Mutating a nanobody against a DUF6314 protein

The target is a DUF6314 domain-containing protein from Rhodobacterales.

Target sequence: MMLTAEDFLGDWQISREISDFRLKQTGTLEGRARFVQENGCVHYAEAGTLRFAGGAPLTAERRYLWTFTDGEVLVAYDDGAPFHSFAIAETVQATPHLCGEDMYHGTYLFGSFPDWEVLWSVKGPRKDYRSVTRYRRA

Starting nanobody, numbered sequentially along the chain: QVQLVESGGGLVRPGGSLRLSCAASGSDFDFDRMGWYRQAPGKQRELVARINLDGYIKYADSVKGRFTISRDNAKNAVYLQMNSLKPEDTAVYYCNAIFEDYFFGDYWGQGTQVTVSS

The two are predicted to dock like this:
Amino acid sequence: MMLTAEDFLGDWQISREISDFRLKQTGTLEGRARFVQENGCVHYAEAGTLRFAGGAPLTAERRYLWTFTDGEVLVAYDDGAPFHSFAIAETVQATPHLCGEDMYHGTYLFGSFPDWEVLWSVKGPRKDYRSVTRYRRA
Amino acid sequence: QVQLVESGGGLVRPGGSLRLSCAASGSDFDFDRMGWYRQAPGKQRELVARINLDGYIKYADSVKGRFTISRDNAKNAVYLQMNSLKPEDTAVYYCNAIFEDYFFGDYWGQGTQVTVSS
Repeated sequence: MMLTAEDFLGDWQISREISDFRLKQTGTLEGRARFVQENGCVHYAEAGTLRFAGGAPLTAERRYLWTFTDGEVLVAYDDGAPFHSFAIAETVQATPHLCGEDMYHGTYLFGSFPDWEVLWSVKGPRKDYRSVTRYRRA
Repeated sequence: QVQLVESGGGLVRPGGSLRLSCAASGSDFDFDRMGWYRQAPGKQRELVARINLDGYIKYADSVKGRFTISRDNAKNAVYLQMNSLKPEDTAVYYCNAIFEDYFFGDYWGQGTQVTVSS
């Protein structure tokens, strides 16, 4: 499998399911994401509406920087702090990310590209949740 | 509801020091990023310093070596030690806290004035 920055550029419809075991709540996000290339870096931005059971809708946004290098993607927060990396493959586990005492494990599923998914499992003293984000071309 | 309360601003002579504090209340979660922004009259708000939960720190070039950011996660607090203050540091300083996991929360304090003047 070979995907490049070009394959991701543009607009995506996203759907996310969240299971938070520490707070004993579940939620969904419906929204959009966009990849824009600028000076050797791909800017990722997402926005949408997040709903937890029994709660009011919330605006949700996230921004990352993606850098494509020789079949690998380096993902950073929008201020440049490193987050994780992954190889381009049909199914790939991202490098684990330790944030304080919380451990982030991500998995990317590209086997049905341009439909693709990202799974996160996050555990630590103050976090215990999973999420699945599904991407479709807008 | 999340509320950020700043303290420690004031008037100081050039070369002096101030320590800003910001405490968060009303959250059941730790913030992924906490930091300080400032806005001088007629200028856009700019990042001064940010500290992430994983320990990553970023400073504006204009304050490197003079300002030190730190956080106390047990208290949901962030601090800015400002040394060797210059008239150019005069601004309203705003505390900012961001939750950025499965949802995005972007919270701001009301600001505290720092004035560096003879």

Every structure and change in binding described here is a computational prediction rather than an experimental observation.

We begin with D101S, in the nanobody's CDR3, and predicted binding is unchanged. Neither the starting design nor this variant has a reliable placement on the target, so there are no contacts to compare. The starting design remains our template, the sequence on which the next variant is built.

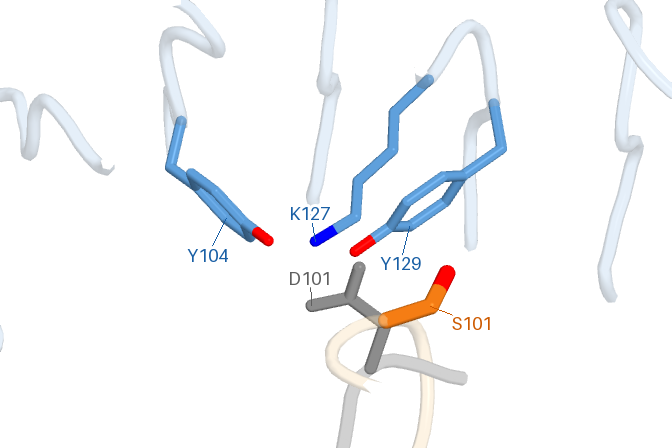
D101S near target Tyr104, Lys127 and Tyr129, with the old side chain in gray, the new one in orange and target residues in blue. Dashes in these pictures mark polar contacts in a single prediction; the description keeps to bonds found in a majority of the models.

With D54N, in CDR2, predicted affinity is much higher. The nanobody now settles into a defined position, where Asn54 hydrogen-bonds to the backbone of the target's Leu98 and Gly100. Asparagine is about the size of aspartate but is neutral and can donate hydrogen bonds, which plausibly suits an exposed stretch of backbone. This variant becomes the template.

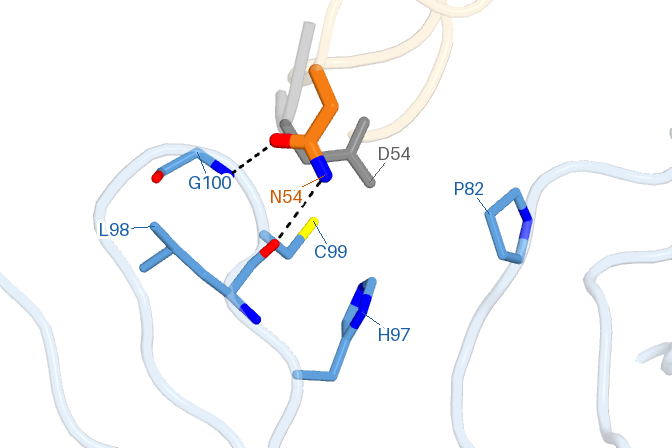
D54N beside target Pro82, His97, Leu98, Cys99 and Gly100.

The CDR3 pair Y102V/F104M is predicted to bind far worse. In the template, Tyr102 rests against the target's Ile18, Leu50, Phe52 and Tyr129 and hydrogen-bonds to its Asp20, while Phe104 lies along target residues 59 to 61. The variant cannot be placed with confidence. Valine probably fills too little of that hydrophobic patch, though methionine may share the blame.

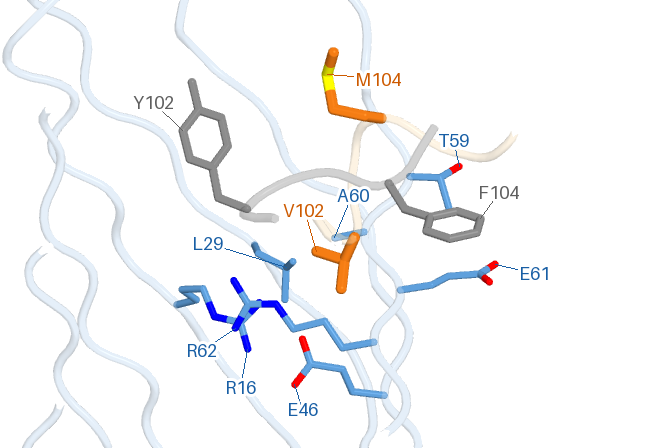
Y102V/F104M laid onto the template's pose, near target Arg16, Glu46 and Thr59 to Arg62.

F103D/F104T, also in CDR3, sharply reduces predicted binding. Again we lose a convincing complex. Phe103 had been touching the target's Leu58, and a charged aspartate would be a poor partner for leucine. But both rings go at once, so this variant cannot separate their effects.

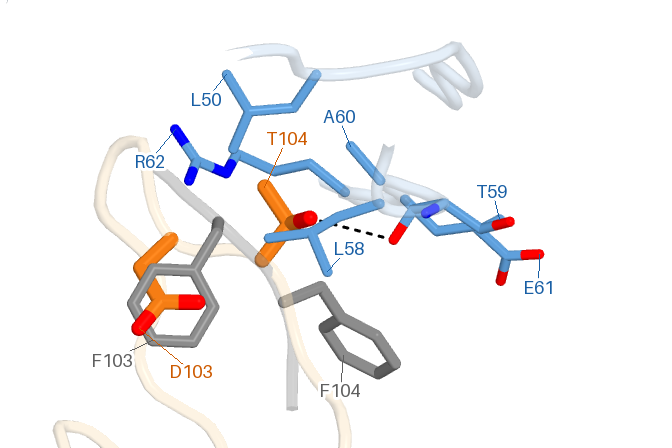
F103D/F104T with target Leu50, Leu58 and Thr59 to Arg62.

For F104T/D106H, in the same loop, predicted binding is greatly improved. Phe104 made a backbone-to-backbone hydrogen bond with the target's Thr59; Thr104 makes one with Glu61 instead and leans on Arg62. Threonine favors extended backbone, which may help it pair with this strand. Position 106 has no lasting contact before or after, but we cannot rule out a contribution.

Elsewhere, the nanobody's Asp32 gains salt bridges to the target's Arg126 and Lys127, while its Asp30 trades a salt bridge with Arg126 for a backbone hydrogen bond. Since Thr104 is tolerated here, F103D looks like the likelier problem in the previous variant. We carry both mutations forward.

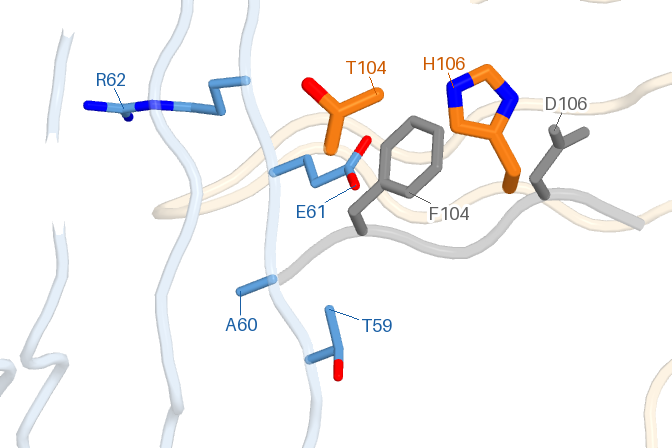
F104T/D106H, with target Thr59, Ala60, Glu61 and Arg62.

Y56F/K58I, in CDR2, leaves predicted affinity about where it was. Phe56 still covers the target's Gly80, Ala81 and Pro82, but lacks the tyrosine's hydrogen bond to the Gly80 backbone. Ile58 only grazes the target's Asp79, which Lys58 lay against. Neither the hydroxyl nor the lysine's charge seems essential, and the template stays.

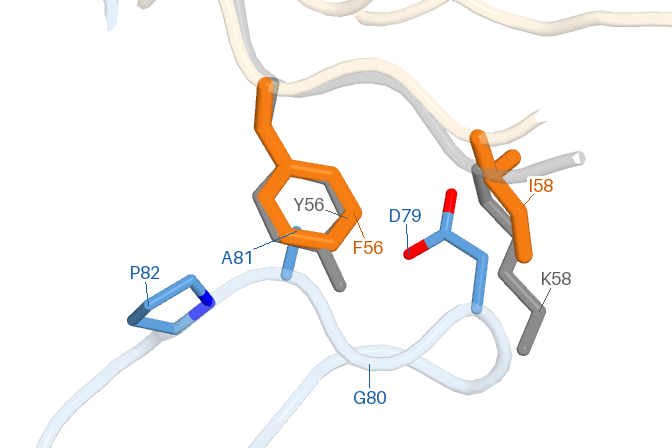
Y56F/K58I along the target loop from Asp79 to Pro82.

R50G/Y102D, spanning CDR2 and CDR3, gives much lower predicted affinity. No dependable binding mode remains. Arg50 had formed salt bridges with the target's Asp78 and Asp79, which glycine cannot do. Aspartate at 102 would bring a charge into the hydrophobic patch, close to the target's Asp20. Either change could be enough.

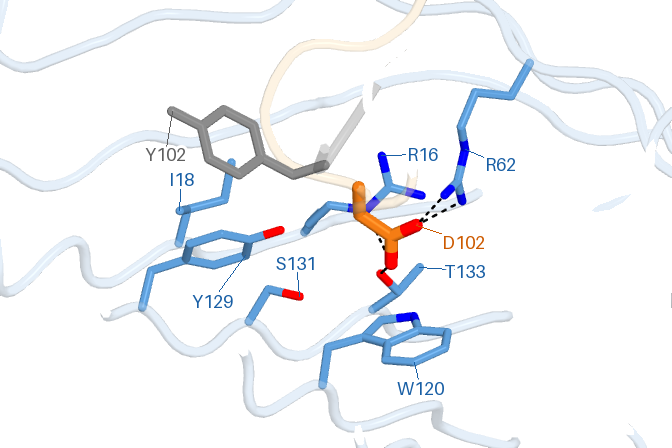
Y102D, with target residues including Arg16, Ile18, Arg62 and Tyr129.

E100L, in CDR3, is predicted to bind much worse. Glu100 sat against the target's Tyr77 and made a backbone hydrogen bond to its Lys127. Leu100 does neither, merely brushing the target's Glu61 and Arg62, and the nanobody's Asp32 loses both salt bridges. A hydrophobic side chain apparently fits badly in these polar surroundings and disturbs the neighboring contacts.

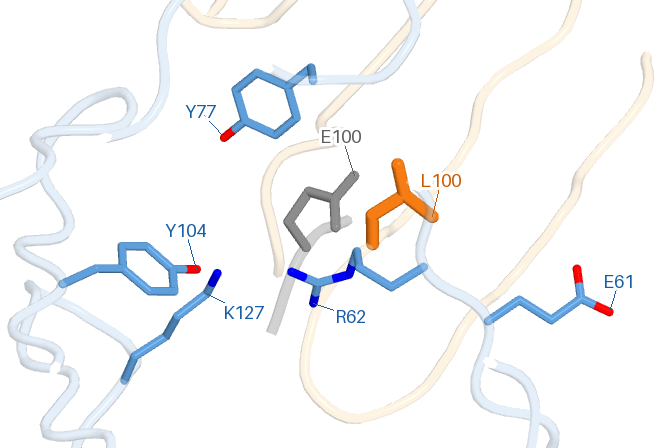
E100L among target Glu61, Arg62, Tyr77, Tyr104 and Lys127.

With K58F/E100D, predicted binding is improved. Phe58 lies against the target's Asp79, as the lysine did. Asp100 gives up the contact with the target's Tyr77, but keeps the backbone hydrogen bond to Lys127 and adds one to the target's Tyr104. A shorter acid may seat CDR3 more snugly, or the ring at 58 may offer a better surface. We cannot divide the credit, and both enter the template.

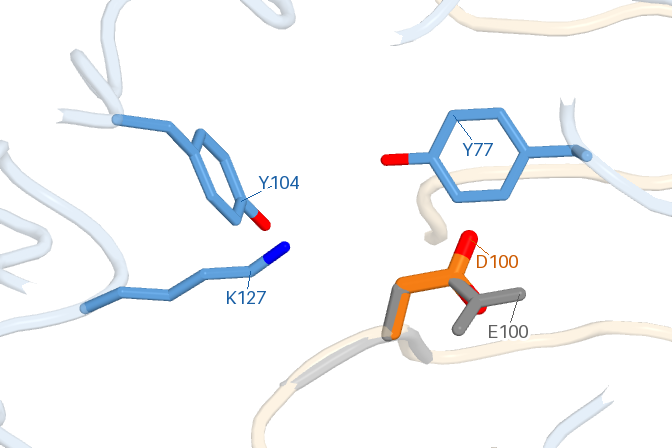
E100D with target Tyr77, Tyr104 and Lys127.

D101F, in CDR3, lowers predicted affinity steeply. Asp101 touched the target's Tyr129 and made a backbone hydrogen bond to its Arg62, whereas Phe101 turns to the target's Leu23 and Lys127. In CDR1, the nanobody's Asp32 loses its salt bridge to Arg126, and its Arg33 loses one to Asp78. The bulky ring seems to gain its own contacts by displacing others.

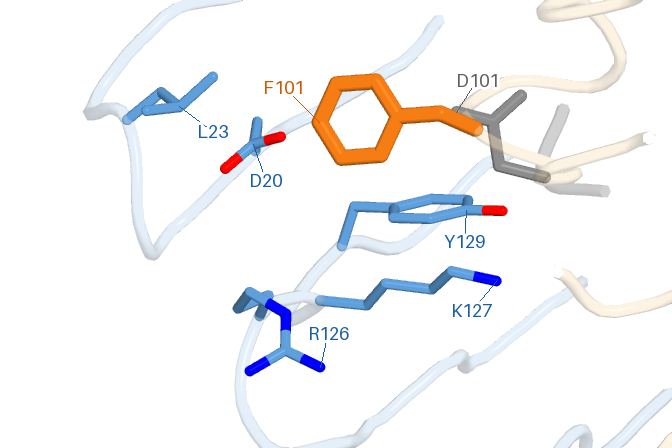
D101F near target Asp20, Leu23, Arg126, Lys127 and Tyr129.

The CDR1 variant F31S/D32N is predicted to bind worse. Phe31 had only a glancing contact with the target's Arg126, and Ser31 has no steady partner. Asn32 still touches the target's Cys99 and removes a like-charge encounter with the target's Asp102, but forfeits the salt bridges to Arg126 and Lys127. The nanobody's Asp28 picks up a bridge to Arg126, apparently without making up the difference. The lost charge is a reasonable explanation, although Phe31 may also help shape the loop.

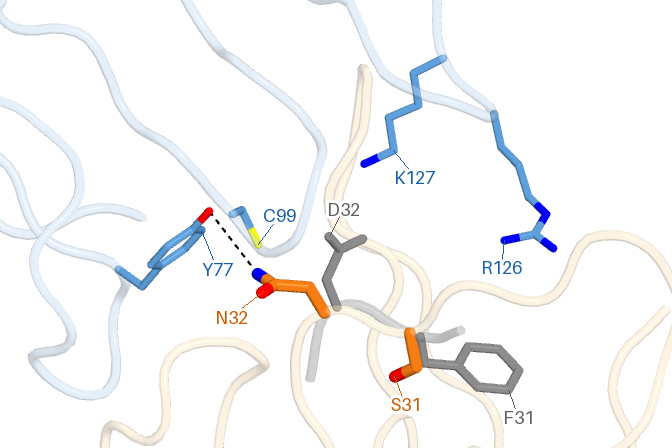
F31S/D32N with target Tyr77, Cys99, Arg126 and Lys127.

Predicted binding is strongly reduced by R50D/N54K, in CDR2. The model no longer finds a trustworthy position for the nanobody. Asp50 would face the target's Asp78 and Asp79, turning attraction into repulsion, and the long Lys54 is unlikely to reproduce asparagine's close hydrogen bonds. Both may contribute.

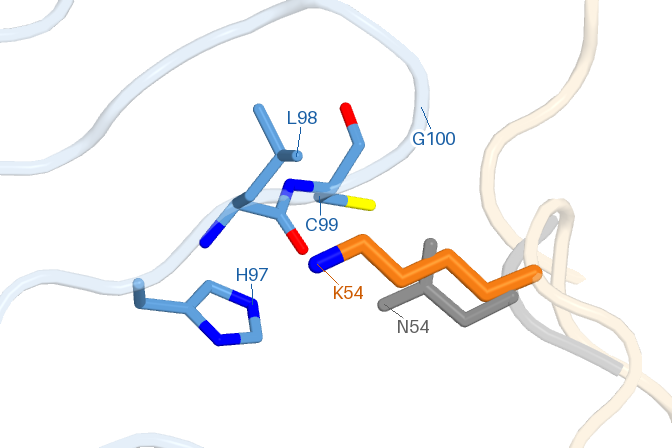
N54K laid onto the template's pose, beside target His97 to Gly100.

D30E, in CDR1, makes no real difference to predicted affinity. Both residues hydrogen-bond to the target's Arg126 through their own backbone, so a slightly longer side chain presumably matters little. We keep the aspartate.

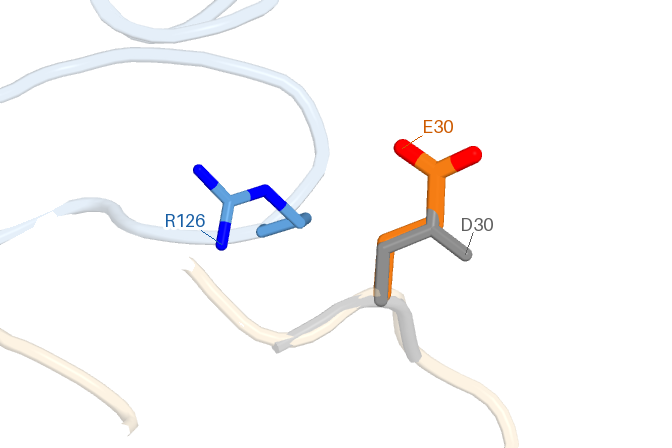
D30E beside target Arg126.

For Y102I/F103W, in CDR3, predicted affinity is lower. Ile102 still occupies the hydrophobic patch, but loses the hydrogen bonds to the target's Asp20 and Arg16. Trp103 keeps the target's Leu50 as a partner and exchanges Ala60 for Leu58. The nanobody's Thr104 also loses its hydrogen bonds to the target's Glu61. Hydrophobic contact alone seems insufficient here, though either mutation could have shifted the loop.

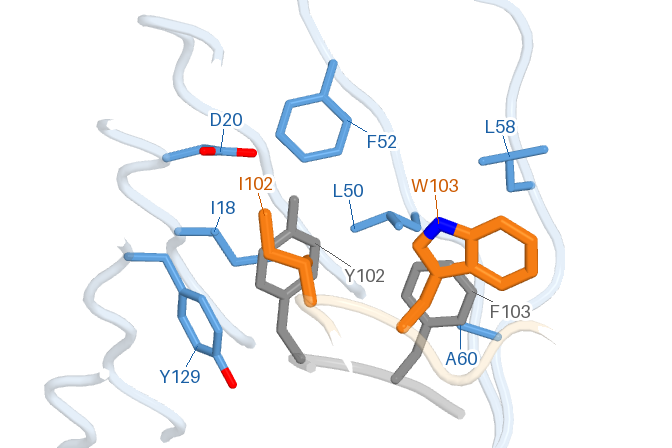
Y102I/F103W with target Ile18, Asp20, Leu50, Phe52, Leu58, Ala60 and Tyr129.

Y56H, in CDR2, leaves predicted binding essentially unchanged. His56 touches only the target's Ala81, where tyrosine spanned Gly80 to Pro82 and made a hydrogen bond. As with phenylalanine earlier, losing contacts here costs little, which suggests a forgiving position. The template keeps Tyr56.

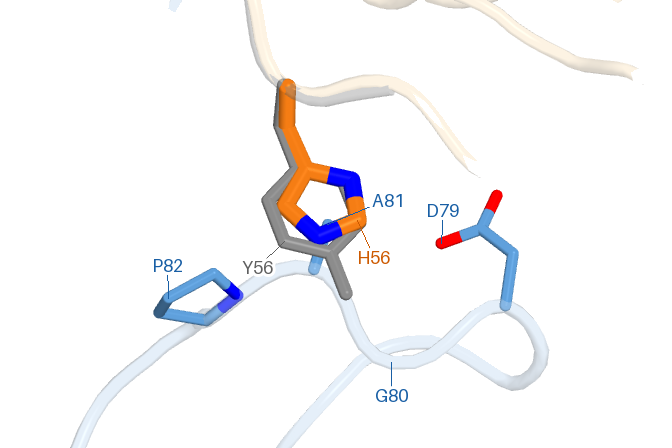
Y56H beside target Asp79, Gly80, Ala81 and Pro82.

The best design overall carries D54N/K58F/E100D/F104T/D106H. It is predicted to bind far better than the starting nanobody, with a confidently modelled interface.

Final sequence: QVQLVESGGGLVRPGGSLRLSCAASGSDFDFDRMGWYRQAPGKQRELVARINLNGYIFYADSVKGRFTISRDNAKNAVYLQMNSLKPEDTAVYYCNAIFDDYFTGHYWGQGTQVTVSS

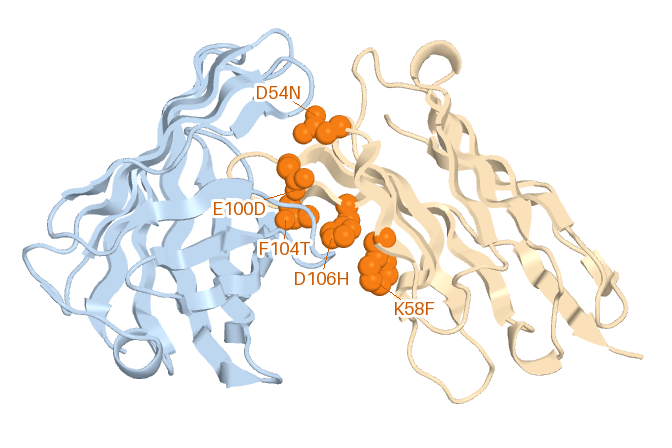
The final complex, with the target in pale blue, the nanobody in pale orange and the side chains that differ from the start as orange spheres.

So what do the predictions favor against this target? In CDR3, they favor tyrosine at 102, covering the target's Ile18, Phe52 and Tyr129 while hydrogen-bonding to Asp20, and phenylalanine at 103 against Leu50 and Ala60. Threonine at 104 pairs with the backbone of the target's Glu61. Aspartates suit 100 and 101, where the single mutations to leucine and phenylalanine are both very costly.

Around that loop, the predictions favor complementary charges: the nanobody's Arg33 and Arg50 facing the target's Asp78 and Asp79, and its Asp32 facing Arg126 and Lys127. Position 54 does best with a compact, neutral amide that can bond to the target's backbone at Leu98 and Gly100. Phenylalanine fits at 58, while 30 accepts either acid and 56 accepts several rings.

The changes to avoid are a charge at 54 and large hydrophobic residues at 100 or 101. On the less direct evidence of paired mutations, the predictions also argue against removing the charges at 32 and 50, or replacing Tyr102 and Phe103 with small or acidic residues.